The starting design is a 77-residue, three-helix minibinder that lies against the helices of bovine centrosomal protein 15.

Target sequence: MTSLFTQEIRLSKRHEKIVSQRLMLLQQMENKPEDQNKGRASQTQAAKAALQRNVSLLKDIEAAEKSLQTRMYPALPPEVAALETLYWASVEEYIPKWEQFLLGRAPYPACSENGNEAEDTIPKRAQQ

Starting binder: SREDREVARALRIYTRKYRRAARAAKSPQEKLAIRLEFERKILRAFSGSESPKIALFNNQFFILAKQYIRELIALSN

Co-folded model of the target and the binder:
């Protein structure tokens, strides 16, 4: 069982290399004539920014994993177990909402998460 | 939109698989490794997509993942 996850870690590093190569290709596309494809360039630039952001976060994940394995806590503290539980609860809340959004069955769910603004506040009073 | 459906299905499958594996793991270190690999898998699945819906999901998942990594590092100090 541990060896299966080691294999996935090796494949994950291979994918990081592929993702980095794709990012370089997207950067090369920025040299295209911009007068013809401004709508496309906007979507391509957003995809490029997301790739760069994800690659950076993947590096942070690797650094955190190494720090925990090699430094101070060979046995993980109870606070990490509590954080893991909280994180999985957040993911379990998010994933079904995003599934329905991606399937076209629900509106964009995360727009109000920071402000805690309910969708009921605005649309049901638009008739006045 | 076929891509959006395939990502939606993959999200459900991967979340269930990794959640189950994390519960079954016998050491806290293995539980952590499984969770971090889940984050890697999800982040990679969306890399380079030009779908507007996938981009919005990726942004929200990124915020959640980055917050978790920050808190994990703070607890490890």
């Amino acid at each position: 069982m541990t060896s299966l996850f080691t294999q996935e870690i090796r494949l994950s590093k291979r994918h990081e290399k592929i993702v980095s190569q794709r990012l370089m290709l997207l950067q090369q596309m920025e040299n295209k004539p911009e007068d013809q494809n401004k709508g496309r360039a906007s979507q391509t630039q957003a995809a490029k920014a997301a790739l760069q952001r994800n690659v950076s976060l993947l590096k942070d994940i690797e650094a955190a994993e190494k720090s925990l394995q090699t430094r101070m806590y060979p046995a993980l503290p109870p606070e990490v177990a509590a954080l893991e539980t909280l994180y999985w609860a957040s993911v379990e809340e998010y994933i079904p909402k995003w599934e329905q959004f991606l399937l076209g069955r629900a509106p964009y769910p995360a727009c109000s998460e920071n402000g805690n603004e309910a969708e009921d506040t605005i649309p049901k009073r638009a008739q006045q | 939109s076929r891509e959006d459906r395939e990502v939606a299905r993959a999200l459900r499958i991967y979340t269930r698989k990794y959640r189950r594996a994390a519960r079954a793991a016998k050491s806290p270190q293995e539980k952590l490794a499984i969770r971090l690999e889940f984050e890697r898998k999800i982040l990679r699945a969306f890399s380079g997509s030009e779908s507007p819906k996938i981009a919005l999901f990726n942004n929200q998942f990124f915020i959640l993942a980055k917050q978790y990594i920050r808190e994990l590092i703070a607890l490890s100090n």

The binder's first helix rests on target Ile95, Leu102 and Leu103. Its second meets target Tyr87 and Trp88 as well as Leu57, Leu58 and Ile61, and its third runs from target Trp98 and Phe101 to Leu68 and Val80. All structures and effects described here come from computational prediction, not measurement. Each trial is compared with the baseline, the best design up to that point.

Trial 1 makes the binder edits Ala65→Ser and Ser76→Leu, and predicted binding is improved. Near the end of the third helix, Ser76 only grazes the target, whereas leucine rests against target Ser67 and forms a backbone hydrogen bond to Arg71. Position 65 makes little contact either way. Better packing of the helix end is a plausible cause, though neither edit is tested alone. Both enter the baseline.

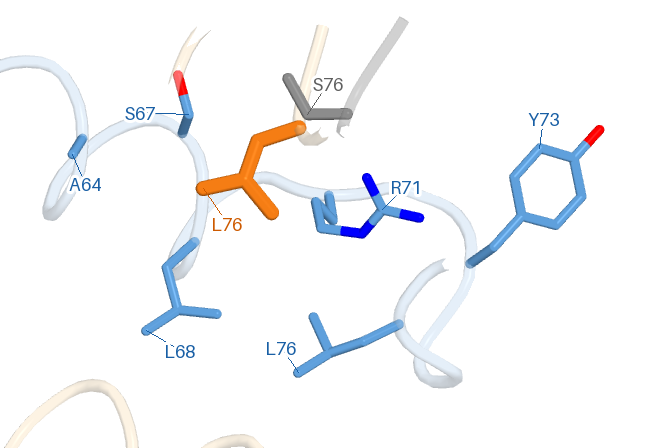
Ser76→Leu beside target Ser67, Leu68 and Arg71, with the old side chain gray, the new one orange and target residues blue. Here and below, any dashes link polar atoms that lie close in one sampled model; the text follows the consensus of the predictions, so the two can differ.

Trial 2 combines Leu11→His, Leu36→His and Gln60→Trp, leaving predicted binding essentially unchanged. His11 keeps the contact with target Ile95, His36 trades some packing for hydrogen bonds to target Glu62 and Glu65, and Trp60 lies against target Tyr94, Trp98 and Thr121. The binder also shifts, and gains at one site may offset losses at another. The baseline stands.

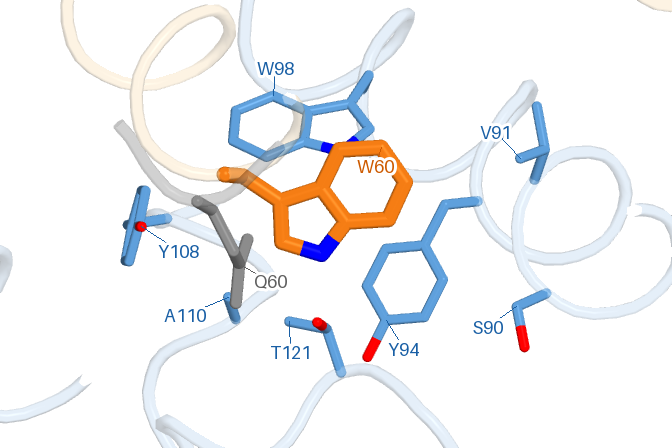
Gln60→Trp near target Tyr94, Trp98 and Thr121, with the old binder laid onto the new pose.

In trial 3, Gln29→Leu with Leu32→Trp is disfavored by the calculation. Both sit early in the second helix. Leucine cannot make the hydrogen bond from Gln29 to the backbone of target Pro74, while Trp32 keeps its predecessor's target partners, Leu68 and Glu84, and adds Leu83, Tyr87 and the Val80 backbone. The lost bond or the ring's bulk may outweigh these additions. Neither edit is kept.

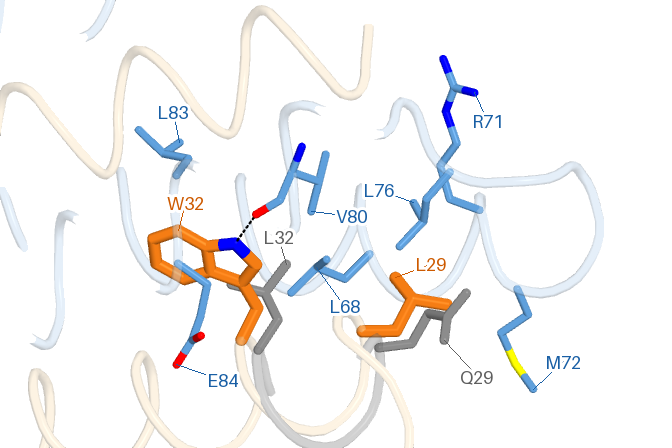
Gln29→Leu and Leu32→Trp among target Leu68, Met72, Leu76 and Glu84, with the binders superimposed.

Trial 4, Leu75→Lys, is computed to be neutral. The leucine touches target Glu79 and Val80; lysine retains only Glu79 and forms no salt bridge with it. That extra nonpolar contact therefore seems dispensable, but with nothing gained the baseline keeps leucine.

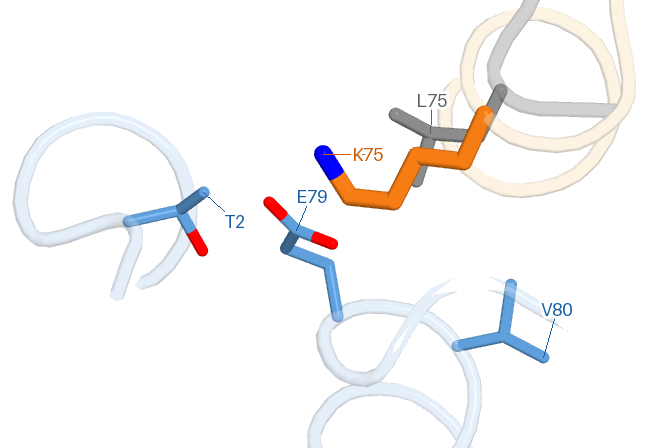
Leu75→Lys beside target Glu79 and Val80, with the binders superimposed.

Predicted binding is also unchanged by Gln29→Met in trial 5. Methionine gives up the hydrogen bond to target Pro74 and instead lies along target Leu68, Arg71, Pro74 and Leu76. The bond appears replaceable, which casts some suspicion on Trp32 in trial 3 without clearing Leu29. Gln29 stays.

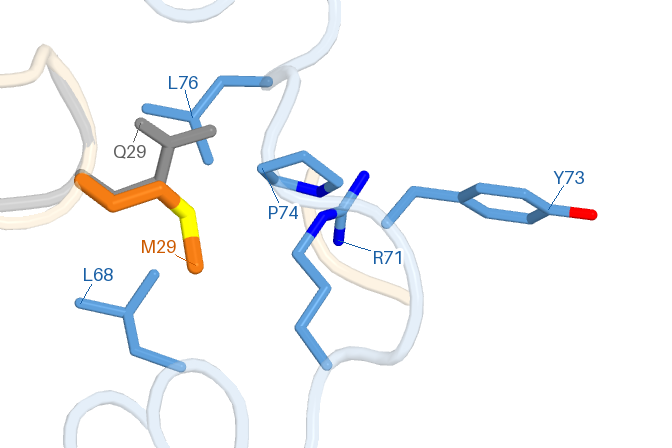
Gln29→Met near target Leu68, Arg71, Pro74 and Leu76, with the binders superimposed.

Trial 6 pairs Phe38→Met with Leu76→Trp and is predicted to weaken binding greatly. In the second helix, Met38 still meets target Trp88 and adds Tyr87, but offers them no aromatic ring. Trp76 keeps the backbone bond to target Arg71 and exchanges Ser67 for Leu68 and Val80, while binder Gln29 loses its hold on target Pro74 and Leu76. Lost ring packing, crowding near that target loop, or both could be responsible. The pair is discarded.

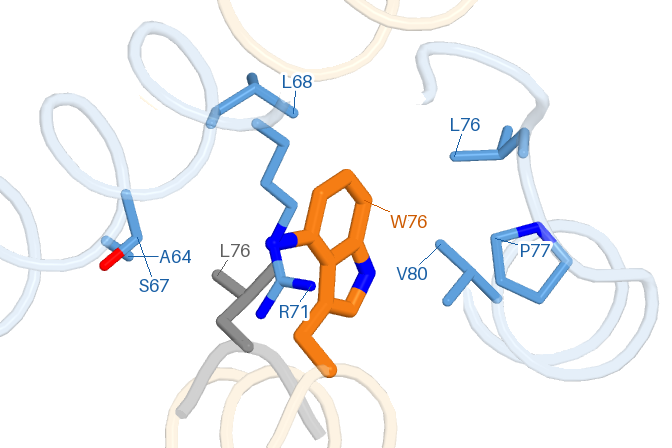
Leu76→Trp among target Ser67, Leu68, Arg71 and Val80.

Gln60→Phe, the sole edit of trial 7, is predicted to strengthen binding. From the third helix, glutamine touches target Trp98 and Tyr108; phenylalanine sits against Tyr94 and Trp98. A nonpolar ring probably suits these two aromatic side chains better than an amide that prefers water. Tryptophan reaches the same pair in trial 2 without net benefit, perhaps because of its size or the accompanying histidines. Phe60 joins the baseline.

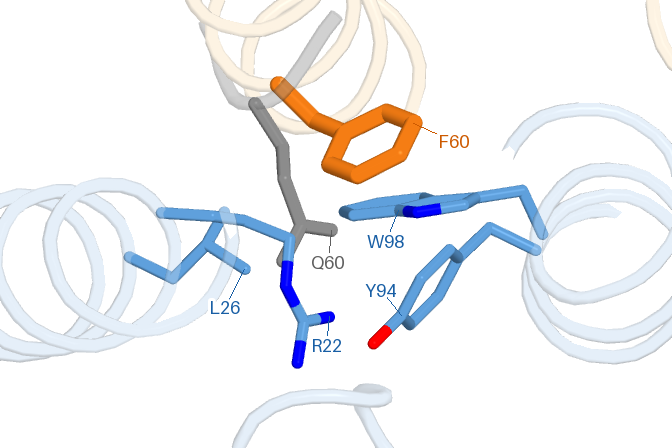
Gln60→Phe beside target Tyr94 and Trp98, with the binders superimposed.

Trial 8 introduces Leu56→Tyr and Tyr68→Ile, which the calculation neither favors nor disfavors. Tyr56 stays on target Trp98 and Tyr108, leaves Phe101, and forms hydrogen bonds to Gln36 and the Lys32 backbone. Further along the third helix, Ile68 still touches target Leu83 and Tyr87 but lacks the tyrosine's bonds to Ser90 and the Leu86 backbone. The two changes may cancel, and neither is carried forward.

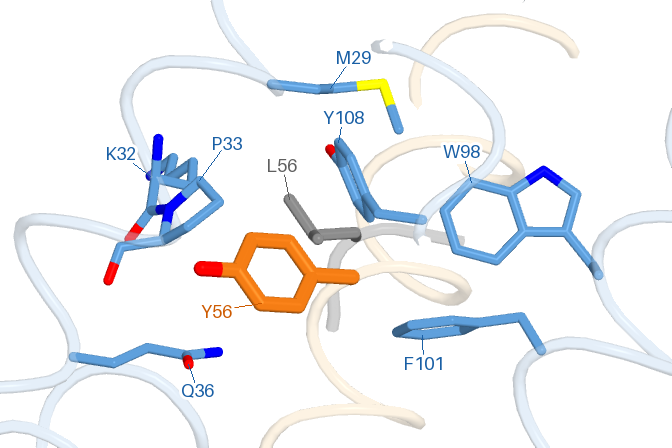
Leu56→Tyr among target Lys32, Gln36, Trp98 and Tyr108.

Arg35→Lys and Leu76→Tyr, in trial 9, are together computed to be unfavorable. Lys35 remains against target Tyr87 and Trp88 but loses the salt bridge that the longer arginine makes to Glu84. Tyr76 spreads over target Leu68, Arg71, Met72, Pro77 and Val80. As in trial 6, a ring at binder position 76 accompanies a setback, though the lost salt bridge could equally explain this one. The baseline is retained.

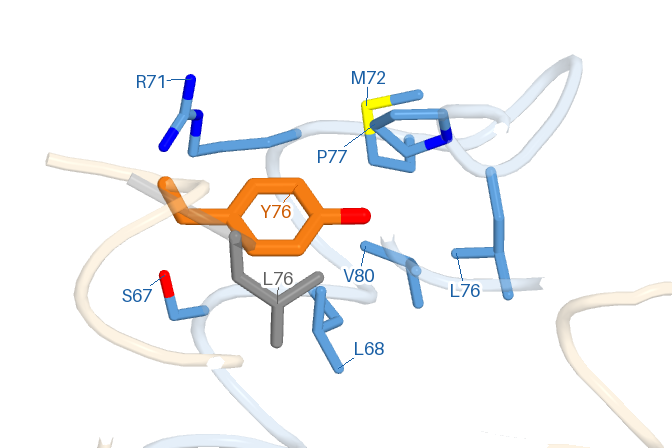
Leu76→Tyr among target Leu68, Arg71, Met72, Pro77 and Val80.

Trial 10 brings together Ala22→Ser, Glu71→Met and Ile73→Leu, with no appreciable change in predicted binding. Ser22, in the first helix, loses alanine's contact with target Trp88. Met71 stays on target Leu83 and swaps a salt bridge to Arg14 for packing against Ile9, while Leu73 settles on target Ala63 and Ala64. These exchanges appear roughly even, and none is adopted.

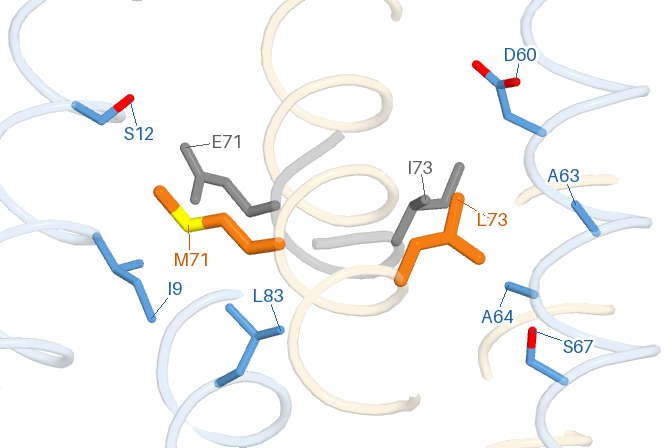
Glu71→Met and Ile73→Leu near target Ile9, Ala63, Ala64 and Leu83.

In trial 11, the set Glu39→Ile, Ala55→Leu and Gln67→Ala is favored by the calculation. Ile39 forgoes glutamate's hydrogen bond to target Tyr87 and packs against both that ring and Ile61; binder Ser65 now bonds to the tyrosine. Leu55 reaches target Ala46 and Ala47, where alanine has no lasting contact, and Ala67 meets target Phe5. Each edit puts nonpolar surface against nonpolar surface, a likely source of the gain, but the pose shifts and no single edit can take the credit. All three enter the baseline.

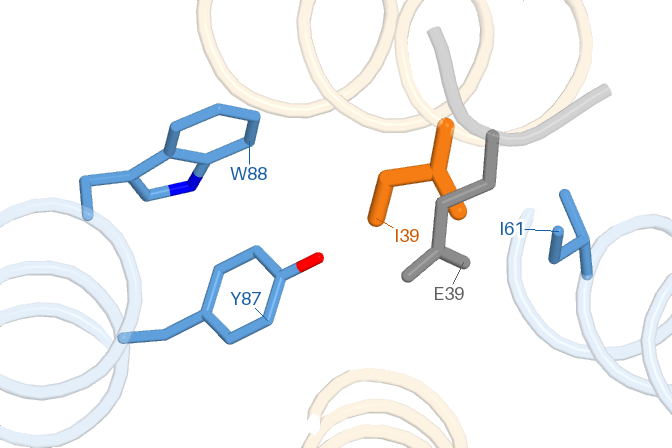
Glu39→Ile beside target Ile61, Tyr87 and Trp88.

With Leu43→Phe and Lys53→Arg in trial 12, predicted binding is unchanged. Phe43 touches the same target residues as leucine: Asn54, Leu57 and Leu58. Arg53 preserves lysine's hydrogen bond to the backbone of target Phe101 and also engages Gln127, near the chain's end. The larger side chains seem mostly to repeat the work of the old ones, which remain.

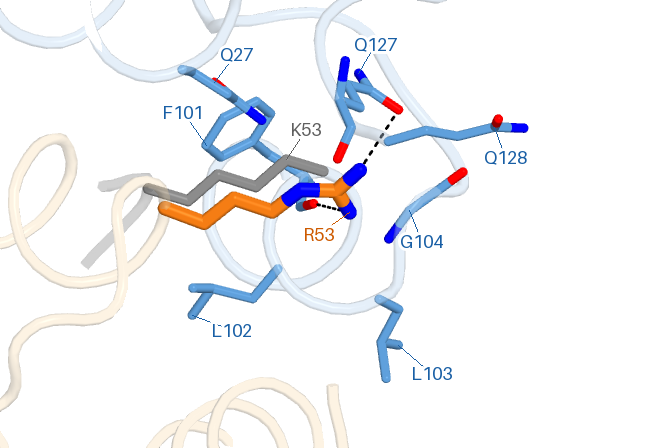
Lys53→Arg near target Phe101, Leu102 and Gln127.

Trial 13 makes Arg19→His, Arg44→Met and Ile73→Val, a combination computed to be neutral. His19 replaces a salt bridge to target Glu92 with hydrogen bonds to Glu92 and Trp88. Met44 finds target His15, Glu16 and Val19, whereas arginine merely brushes Leu58. The smaller Val73 keeps target Ala64 but loses Asp60. The new contacts bring no net advantage, and the baseline holds.

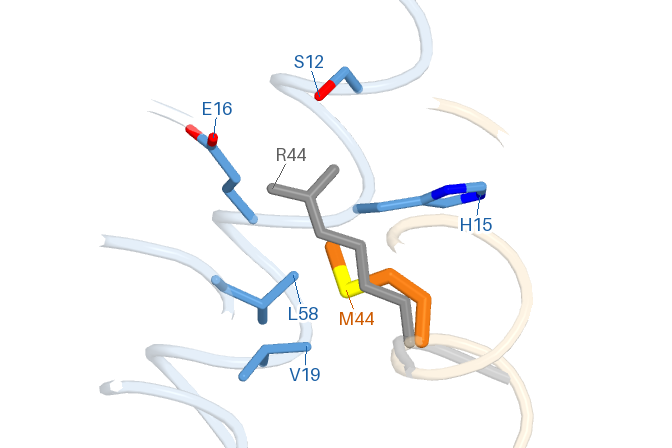
Arg44→Met near target His15, Glu16, Val19 and Leu58, with the binders superimposed.

Leu55→Ile in trial 14 leaves predicted binding about the same. Both isomers cover target Ala46 and Ala47, suggesting that this patch of small side chains is indifferent to where its partner branches. Leu55 is retained.

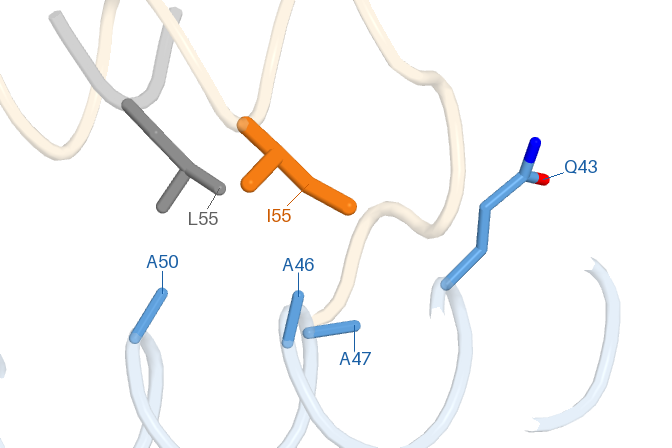
Leu55→Ile beside target Gln43, Ala46, Ala47 and Ala50.

The best design overall is that of trial 11, which the calculation favors over the start by a large margin. It carries Glu39→Ile, Ala55→Leu, Gln60→Phe, Ala65→Ser, Gln67→Ala and Ser76→Leu.

Final binder: SREDREVARALRIYTRKYRRAARAAKSPQEKLAIRLEFIRKILRAFSGSESPKILLFNNFFFILSKAYIRELIALLN

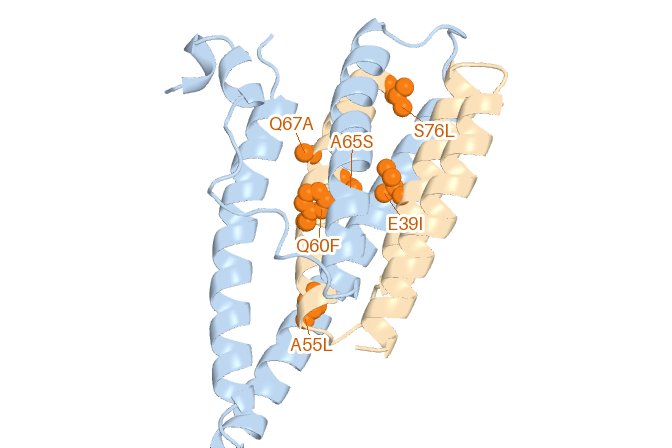
The final complex, with the target pale blue, the binder pale orange and side chains that differ from the start as orange spheres.

Against this target, the predictions favor well-fitted nonpolar side chains along the binder's second and third helices. The clearest case is phenylalanine at position 60, facing target Tyr94 and Trp98. Supported as a group are isoleucine at 39 against target Ile61 and Tyr87, leucine or isoleucine at 55 over target Ala46 and Ala47, and alanine at 67 by target Phe5. Leucine at 76 and serine at 65 are favored as a pair. Binder Arg35 and Phe38, which engage target Glu84 and Trp88, are prudent to keep.

The predictions disfavor designs that combine a large ring at binder position 76 with the loss of either of those residues, or tryptophan at 32 with leucine at 29, though the blame within each pair is unresolved. Binder positions 43, 53, 73 and 75 appear more tolerant, and a side chain that simply touches more of the target does not reliably improve predicted binding.